Design review of an antibody Fv against a Methylobacteriaceae tail terminator

The starting design is an antibody Fv that sits across the strands and adjoining loops of a tail terminator from Methylobacteriaceae. Every structure and binding outcome here is computed, not measured.

Target sequence: MPSKREQVIEAVAALVKAALPKAAHYRNEVKQRTIPTNGYVNVDDGDPGDPEVTLNPTTWIYEHELPVEVAANAYGTKTAEQRLDAMLQAIGGAVAADRTLGGLCDYLQVSAAATEPLTAEGAKVSRLAVVGITAVYGTTDPLN

Starting design: VH: EVTLKESGPALVKPTQTLTLTCTFSGFRLLFYRIGAGWIRQPPGKALEWLANIDKNGEKYYNPSLKNRLTISKDTSKNQVVLTMTNMDPVDTATYYCARADRRTFYVWGQGTMVTVSS VL: DIQMTQSPSSLSASVGDRVTITCLASEDIIYGVAWYQQKPGKAPKLLIYAAILLKSGVPSRFSGSGSGTDYTLTISSLQPEDFATYYCQQRRSYPLTFGGGTKVEIK

Predicted structure:
Amino acid sequence: MPSKREQVIEAVAALVKAALPKAAHYRNEVKQRTIPTNGYVNVDDGDPGDPEVTLNPTTWIYEHELPVEVAANAYGTKTAEQRLDAMLQAIGGAVAADRTLGGLCDYLQVSAAATEPLTAEGAKVSRLAVVGITAVYGTTDPLN
Amino acid sequence: EVTLKESGPALVKPTQTLTLTCTFSGFRLLFYRIGAGWIRQPPGKALEWLANIDKNGEKYYNPSLKNRLTISKDTSKNQVVLTMTNMDPVDTATYYCARADRRTFYVWGQGTMVTVSS
Amino acid sequence: DIQMTQSPSSLSASVGDRVTITCLASEDIIYGVAWYQQKPGKAPKLLIYAAILLKSGVPSRFSGSGSGTDYTLTISSLQPEDFATYYCQQRRSYPLTFGGGTKVEIK
Repeated sequence: MPSKREQVIEAVAALVKAALPKAAHYRNEVKQRTIPTNGYVNVDDGDPGDPEVTLNPTTWIYEHELPVEVAANAYGTKTAEQRLDAMLQAIGGAVAADRTLGGLCDYLQVSAAATEPLTAEGAKVSRLAVVGITAVYGTTDPLN
Repeated sequence: EVTLKESGPALVKPTQTLTLTCTFSGFRLLFYRIGAGWIRQPPGKALEWLANIDKNGEKYYNPSLKNRLTISKDTSKNQVVLTMTNMDPVDTATYYCARADRRTFYVWGQGTMVTVSS
Repeated sequence: DIQMTQSPSSLSASVGDRVTITCLASEDIIYGVAWYQQKPGKAPKLLIYAAILLKSGVPSRFSGSGSGTDYTLTISSLQPEDFATYYCQQRRSYPLTFGGGTKVEIK
């Protein structure tokens, strides 16, 4: 059985994949060589960070932010900006529809995204955003 | 690999304002919200916490020094800045910046020695 | 403000010794303690967070224990590279406070 940490990461990745089924999906990918036609999403494991501890029972509570990279290019009549915005809205909607990952975490939160152009090749321009998806969850075993 | 580097003057005269800059490498503050803090260490003495700025931009200061300290984050320059007013010879110390994960200092810069004298 | 009283201020030990360093908090900090190692002329380095959790890459001979107000860093078998000054830090509440440090020296 995977750790609570791993279950949370996998559930966030699955939620994002369900929101954007046509995009390419990666985990902990360092660099992409090309932007797929329907864009990509890369979920970084992040770091669960420094837990708060509560008693009765002793519980380690993490605010675990996963950086989620979202990239789009222009296609048809839509700009890279328009397509990126649609991808971000889909992710936001998916989080709003399942704020507990089916009860796996106490709360999911989405941070505001920052965007910038990717290095362009040829006539197509692409854009990147990074959004933080934060899962708040507790465990009685901080390594599990 | 994430690294931090402090920069600023090595020598400051009494009453002057010290400005220290912490520059992050291998990590984009524009894209990744993290906390940062400043800690100092007088020669041969213990560590002393100065200030934190958390991932949400909330600022926290050592109350014995809070009238003198300002911390800010400049995500476009990938920097965290500390300003300390009215410097005095007792403020002579090595100054460290660190990436704060909540209130724990996960990664430290190498430190910069600041001497306050005439 | 939460005060951290660290003891001893210094100790002498031989390679292979078991070393114990103690921090006493002025109030219950509920595992809210971190431990740092600092070698001469170098920045501190995080060893232990949340009282008991070992930072990735830190050797397993380091361990943290304690609860309430009493916390301990243990080095089970001292190595040559472990001669350094060690600091505890409470992170339960602001202002953040450090212990006075423990210098571990070659006997």

Binder residues are marked HC (heavy chain) or LC (light chain) and numbered sequentially along each chain; unmarked residues are the target's. The third HC loop and LC Arg91 meet the target's acidic Asp50 and Glu52. Other LC residues cover Pro51, Val53, Leu55 and Trp60, while the first HC loop lies against the strands around Val130. This design is the first reference, and each variant is built on the reference of the moment.

The first variant is HC p.Leu29Ser/p.Tyr106Phe with LC p.Arg91Ser. HC Leu29 has no lasting contact, HC Tyr106 grazes Asp47, and LC Arg91 forms salt bridges with Asp50 and Glu52 and hydrogen bonds to the Pro51 backbone. Given these changes, the model expects greatly diminished binding. No reliable pose emerges. Losing the arginine's charge may be costly in this background, though no change is isolated.

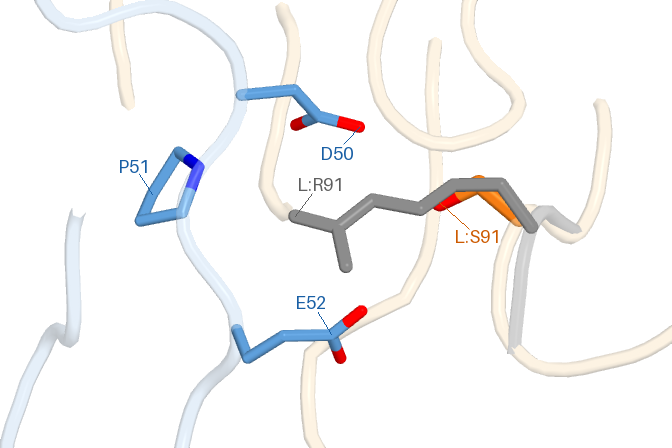
LC p.Arg91Ser is overlaid on the earlier pose, with the old side chain gray, the new one orange, and target Asp50, Pro51 and Glu52 blue. Throughout, dashed lines are the polar contacts of just the one model drawn; the text follows the consensus of the predictions, so the two can differ.

HC p.Thr104Ile with LC p.Tyr31Ile/p.Arg91Gly replaces, respectively, a hydrogen bond partner of Asp50, a ring against Val53 and the same bridging arginine. The combination is worth a look, because it is predicted to impair binding severely. The model cannot place it with confidence, plausibly because too much polar support for Asp50 goes at once.

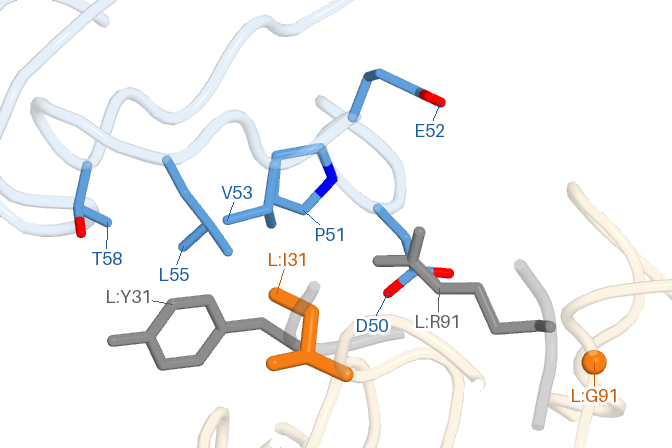
LC p.Tyr31Ile/p.Arg91Gly is shown with target Asp50, Glu52, Val53 and Leu55.

In HC p.Phe31Tyr/p.Arg102Lys, the original phenylalanine rests on Ala114, Glu116 and Val130, and the arginine pairs with Glu52 and bonds to the Asp50 backbone. Compared with the reference, this variant is predicted to reduce affinity sharply. Its pose is uncertain. Lysine keeps the charge but may miss arginine's hydrogen bond geometry, or the added hydroxyl may fit poorly.

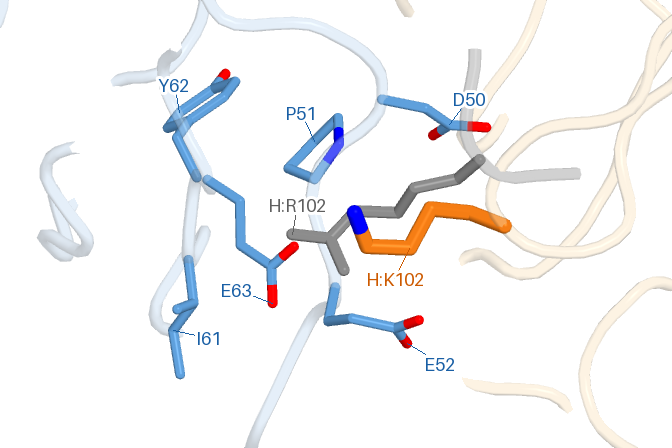
HC p.Arg102Lys appears among target Asp50, Glu52, Ile61 and Glu63.

Next comes HC p.Gly57Asp with LC p.Ile30Leu/p.Lys55Glu. Of the old residues, only LC Ile30 holds steady contact, with Val53 and Leu55. What these changes do to modelled binding is weaken it greatly. There is no dependable pose to inspect, but added negative charge may be unwelcome against this acidic surface.

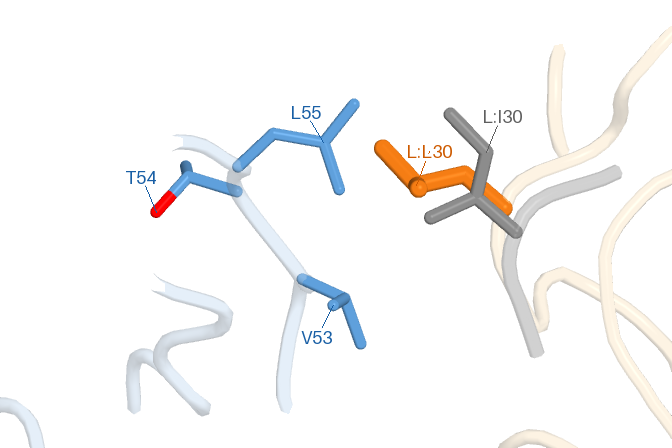
LC p.Ile30Leu is drawn beside target Val53, Thr54 and Leu55.

LC p.Tyr31Lys/p.Tyr49Glu puts charges in place of rings that lie on Val53 and Pro51, respectively. Given this pair, the model expects much poorer binding and finds no convincing placement. Lost nonpolar packing is a likely cause, perhaps compounded by a glutamate near Asp50.

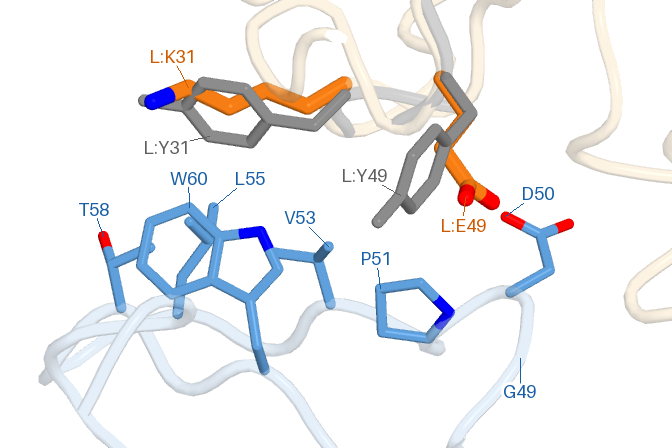
LC p.Tyr31Lys/p.Tyr49Glu is overlaid on the earlier pose near target Asp50, Pro51, Val53 and Trp60.

HC p.Leu29Ser/p.Asp101Ser/p.Tyr106Phe revisits the noncontacting HC Leu29 and HC Tyr106 at the edge of Asp47. It also replaces HC Asp101, which touches Gly49 and Asp50 and bonds to the latter's backbone. The set merits a look, because it improves predicted binding, and it becomes the reference. HC Ser101 keeps the backbone bond and HC Phe106 settles against Asp50. Elsewhere, HC Leu30 reaches Val130 as HC Phe31 loses its packing, and HC Tyr32 and HC Arg102 gain bonds to the Ala112 and Ile61 backbones. Removing an acid beside Asp50 may relieve repulsion, although the changes share the credit.

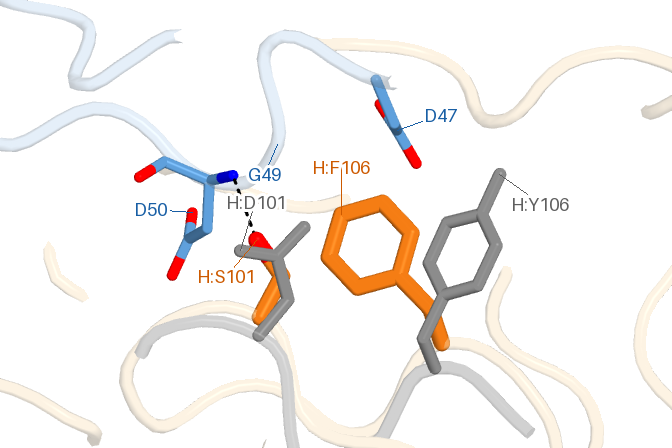
HC p.Asp101Ser/p.Tyr106Phe is shown with target Asp47, Gly49 and Asp50.

HC p.Arg102Leu/p.Arg103Gly with LC p.Tyr31Trp replaces arginines now paired with Glu63 and Glu52, and a tyrosine against Val53 and Thr58. Relative to the reference, affinity is predicted to fall steeply. No trustworthy pose results. Stripping positive charge from the loop facing these acids probably hurts, though the larger ring could contribute.

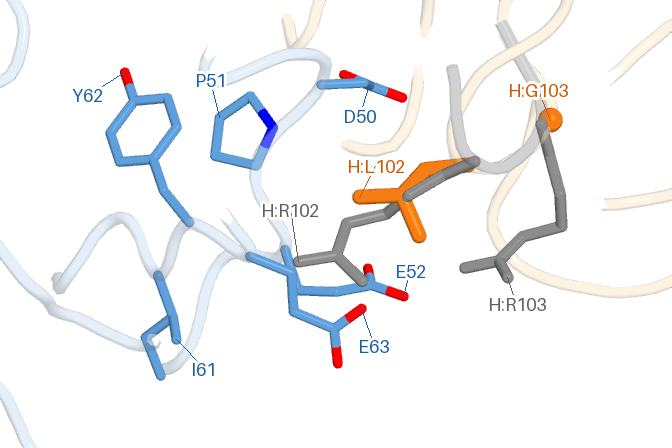
HC p.Arg102Leu/p.Arg103Gly is overlaid on the earlier pose beside target Asp50, Glu52 and Glu63.

In LC p.Tyr49Asn/p.Arg91Ser, the outgoing tyrosine covers Asp50 and Pro51, and the arginine still bridges Asp50 and Glu52. What the pair does to predicted binding is strengthen it, and both changes carry forward. LC Asn49 hydrogen bonds to Asp50, LC Ser91 just brushes it, and LC Arg92 takes up a salt bridge with Glu52, while HC Arg102 leaves Glu63. All of the first variant's changes are now present, so context matters. With HC Asp101 gone and a neighbouring arginine stepping in, LC Arg91 may be dispensable.

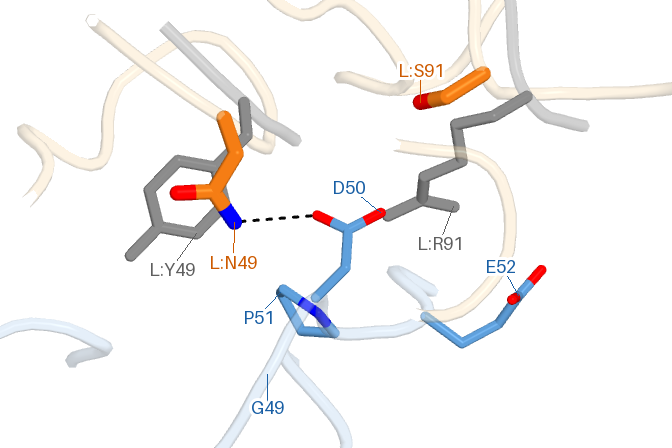
LC p.Tyr49Asn/p.Arg91Ser appears with target Gly49, Asp50, Pro51 and Glu52.

HC p.Arg103Leu with LC p.Ser91Pro exchanges a salt bridge partner of Glu52 and the serine brushing Asp50. Given these changes, the model expects binding that is greatly diminished. The pose is unresolved; the lost charge, proline's constraint on the loop, or both could be responsible.

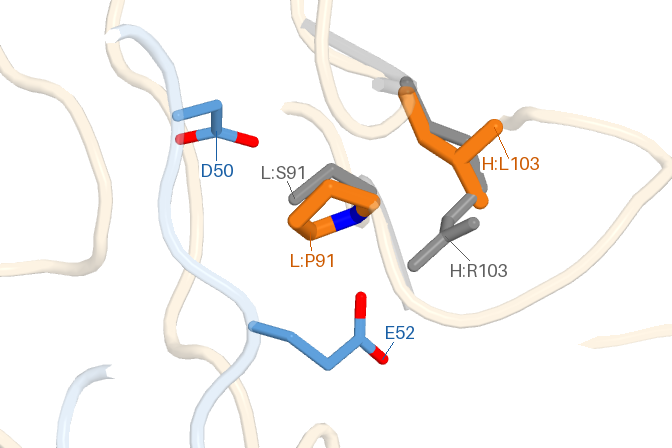
HC p.Arg103Leu and LC p.Ser91Pro are overlaid on the earlier pose by target Asp50 and Glu52.

The next variant combines HC p.Tyr32Lys/p.Ile34Val with LC p.Lys55Glu. HC Tyr32 hydrogen bonds to Ser111 and the Ala112 backbone, while the others make no persistent contact. It is worth a look, because it badly impairs computed binding. No pose is secure enough to explain why. LC p.Lys55Glu has now appeared in two large losses, making that charge reversal a suspect without isolating it.

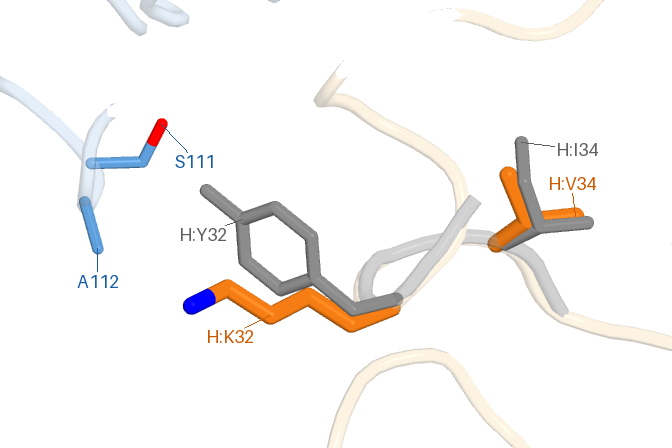
HC p.Tyr32Lys/p.Ile34Val is overlaid on the earlier pose near target Ser111 and Ala112.

HC p.Ile34Val with LC p.Asn49Tyr/p.Leu96Pro alters two residues without steady contacts and reverts the asparagine bonded to Asp50. Compared with the reference, it is predicted to enhance affinity, and it becomes the new reference. LC Tyr49 again covers Asp50 and Pro51, while HC Val34 and LC Pro96 stay off the target. HC Arg102 loses its backbone bonds and HC Arg103 its salt bridge, so the contacts do not readily explain the gain. Restored ring packing or altered loop support may contribute.

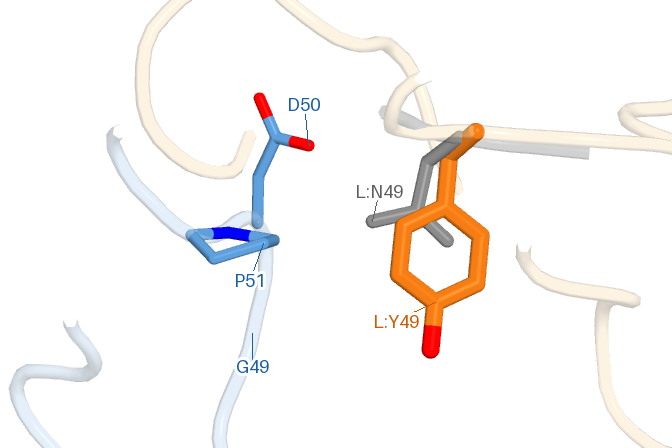
LC p.Asn49Tyr is drawn with target Gly49, Asp50 and Pro51.

In HC p.Ser29Trp/p.Leu30Tyr with LC p.Leu53Asp, the old HC residues skim Val130 and rest on Ala114, respectively, while LC Leu53 lies against Pro51, Pro142 and Leu143. The predicted effect on binding is to weaken it. HC Trp29 reaches Pro67 and Val130, HC Tyr30 keeps Ala114, and LC Asp53 pairs with Arg5 and bonds to Tyr62. These contacts may not repay the lost leucine packing, or the bulkier HC loop may fit less well.

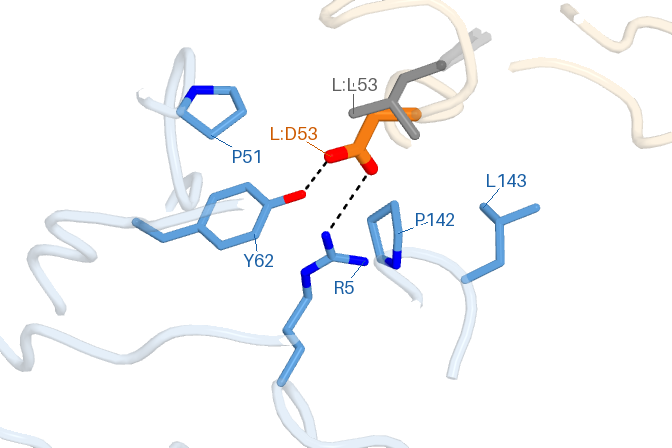
LC p.Leu53Asp is shown among target Arg5, Pro51, Tyr62, Pro142 and Leu143.

HC p.Thr104Ser with LC p.Tyr49Ala/p.Ala50Lys changes a threonine that both touches and bonds to Asp50, and two residues covering Pro51. Given this set, the model expects diminished binding. HC Ser104 keeps only the hydrogen bond, and LC Ala49 hardly reaches Asp50. LC Lys50 gains a salt bridge to Asp50 and a bond to the Pro51 backbone, but these apparently do not offset the packing lost with the smaller side chains.

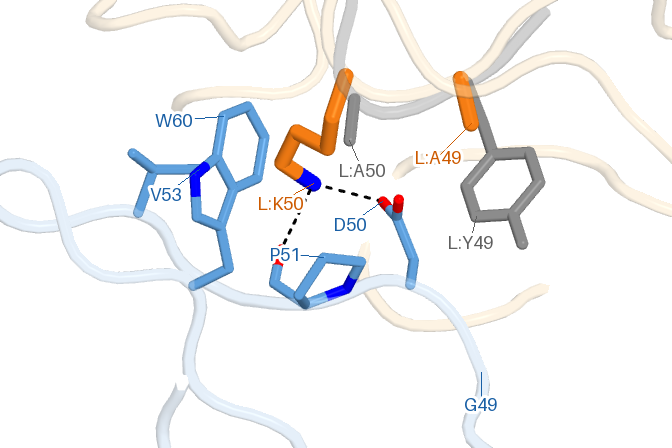
LC p.Tyr49Ala/p.Ala50Lys appears beside target Asp50, Pro51, Val53 and Trp60.

HC p.Tyr32Lys now comes alone, at a point where the tyrosine has no stable contact. It deserves a look, because it improves predicted binding, and it is carried forward. The lysine has no steady partner either, but HC Leu30 gains Glu116 and Leu128 and HC Phe31 gains Glu65, while HC Lys55 loses its bridge to Glu63. The benefit seems indirect, through loop seating or general attraction to the acidic face.

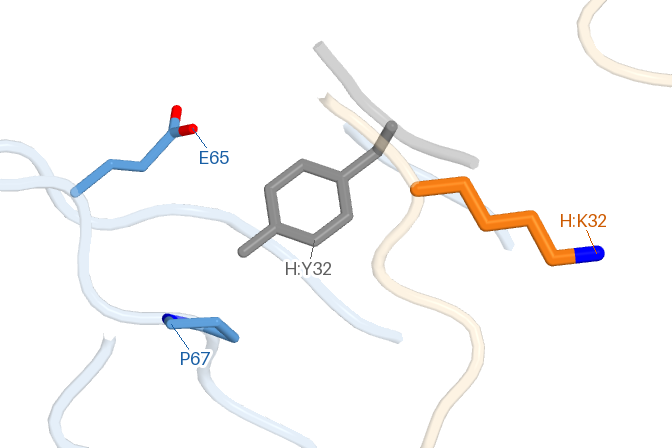
HC p.Tyr32Lys is drawn with target Glu65 and Pro67.

HC p.Phe106Lys replaces the ring resting against Asp50. Compared with the reference, it is predicted to reduce affinity greatly. The lysine forms a salt bridge with Asp47, but HC Leu30 loses Ala114 and Leu128, and HC Phe31 loses Glu65. The ring probably helps seat the heavy chain in a way that a charge pair cannot.

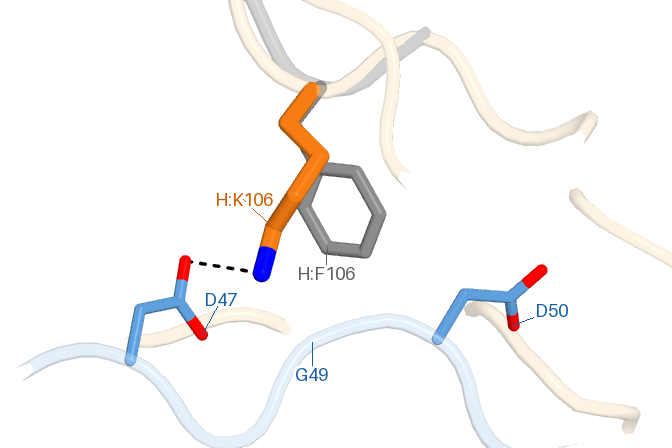
HC p.Phe106Lys is shown near target Asp47, Gly49 and Asp50.

HC p.Ser29Leu restores the starting residue where serine lightly touches Glu69. What this does to modelled binding is weaken it. The leucine finds no lasting contact, and HC Leu30 loses Glu116, Leu128 and Val130, although HC Arg28 and HC Phe31 regain Glu116 and HC Lys55 regains Glu63. A small residue here probably lets its neighbour lie against the strands.

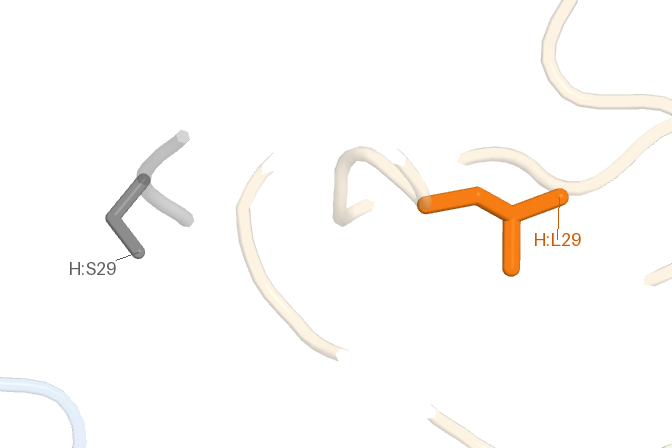
HC p.Ser29Leu is shown with the old binder laid onto the new pose and no target residue close enough to draw.

The best design is the reference produced by the lone HC p.Tyr32Lys change. It carries HC p.Leu29Ser/p.Tyr32Lys/p.Ile34Val/p.Asp101Ser/p.Tyr106Phe and LC p.Arg91Ser/p.Leu96Pro, and is predicted to bind far better than the start, with a confidently modelled interface.

Final design: VH: EVTLKESGPALVKPTQTLTLTCTFSGFRSLFKRVGAGWIRQPPGKALEWLANIDKNGEKYYNPSLKNRLTISKDTSKNQVVLTMTNMDPVDTATYYCARASRRTFFVWGQGTMVTVSS VL: DIQMTQSPSSLSASVGDRVTITCLASEDIIYGVAWYQQKPGKAPKLLIYAAILLKSGVPSRFSGSGSGTDYTLTISSLQPEDFATYYCQQSRSYPPTFGGGTKVEIK

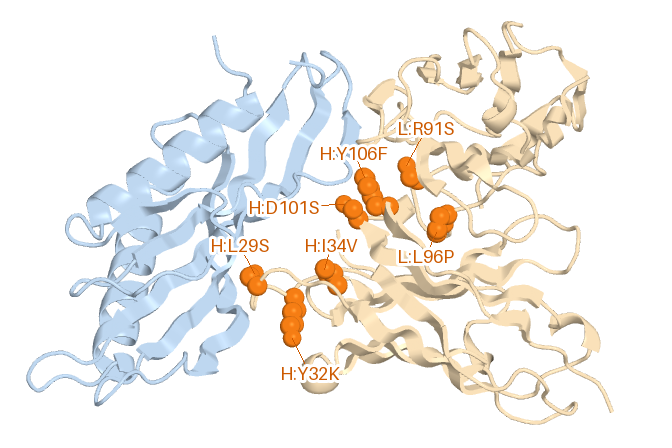
The whole final complex shows the target in pale blue and the binder in pale orange, with side chains that differ from the start as orange spheres.

The predictions favor a binder that surrounds Asp50 with neutral side chains and meets the other acids with basic ones. HC Ser101 and HC Thr104 supply small hydrogen bonding groups at Asp50, and HC Phe106 supplies a ring. In the final model, HC Arg102, HC Arg103 and LC Arg92 pair with Glu52, HC Arg99 with Asp47, and HC Arg33 and HC Lys55 with Glu65.

They also favor nonpolar cover on either side. LC Tyr49, LC Ala50 and LC Leu53 enclose Pro51, and LC Ile30, LC Tyr31 and LC Ile52 cover the patch of Val53, Leu55 and Trp60. HC Leu30 and HC Phe31 lie on the strands around Val130. Single changes support HC Ser29 over leucine, HC Lys32 over tyrosine and HC Phe106 over lysine; the other preferences rest on grouped changes or modelled contacts. The predictions discourage adding acids, replacing HC Arg102 or HC Arg103, and trading a well-packed side chain for a new salt bridge.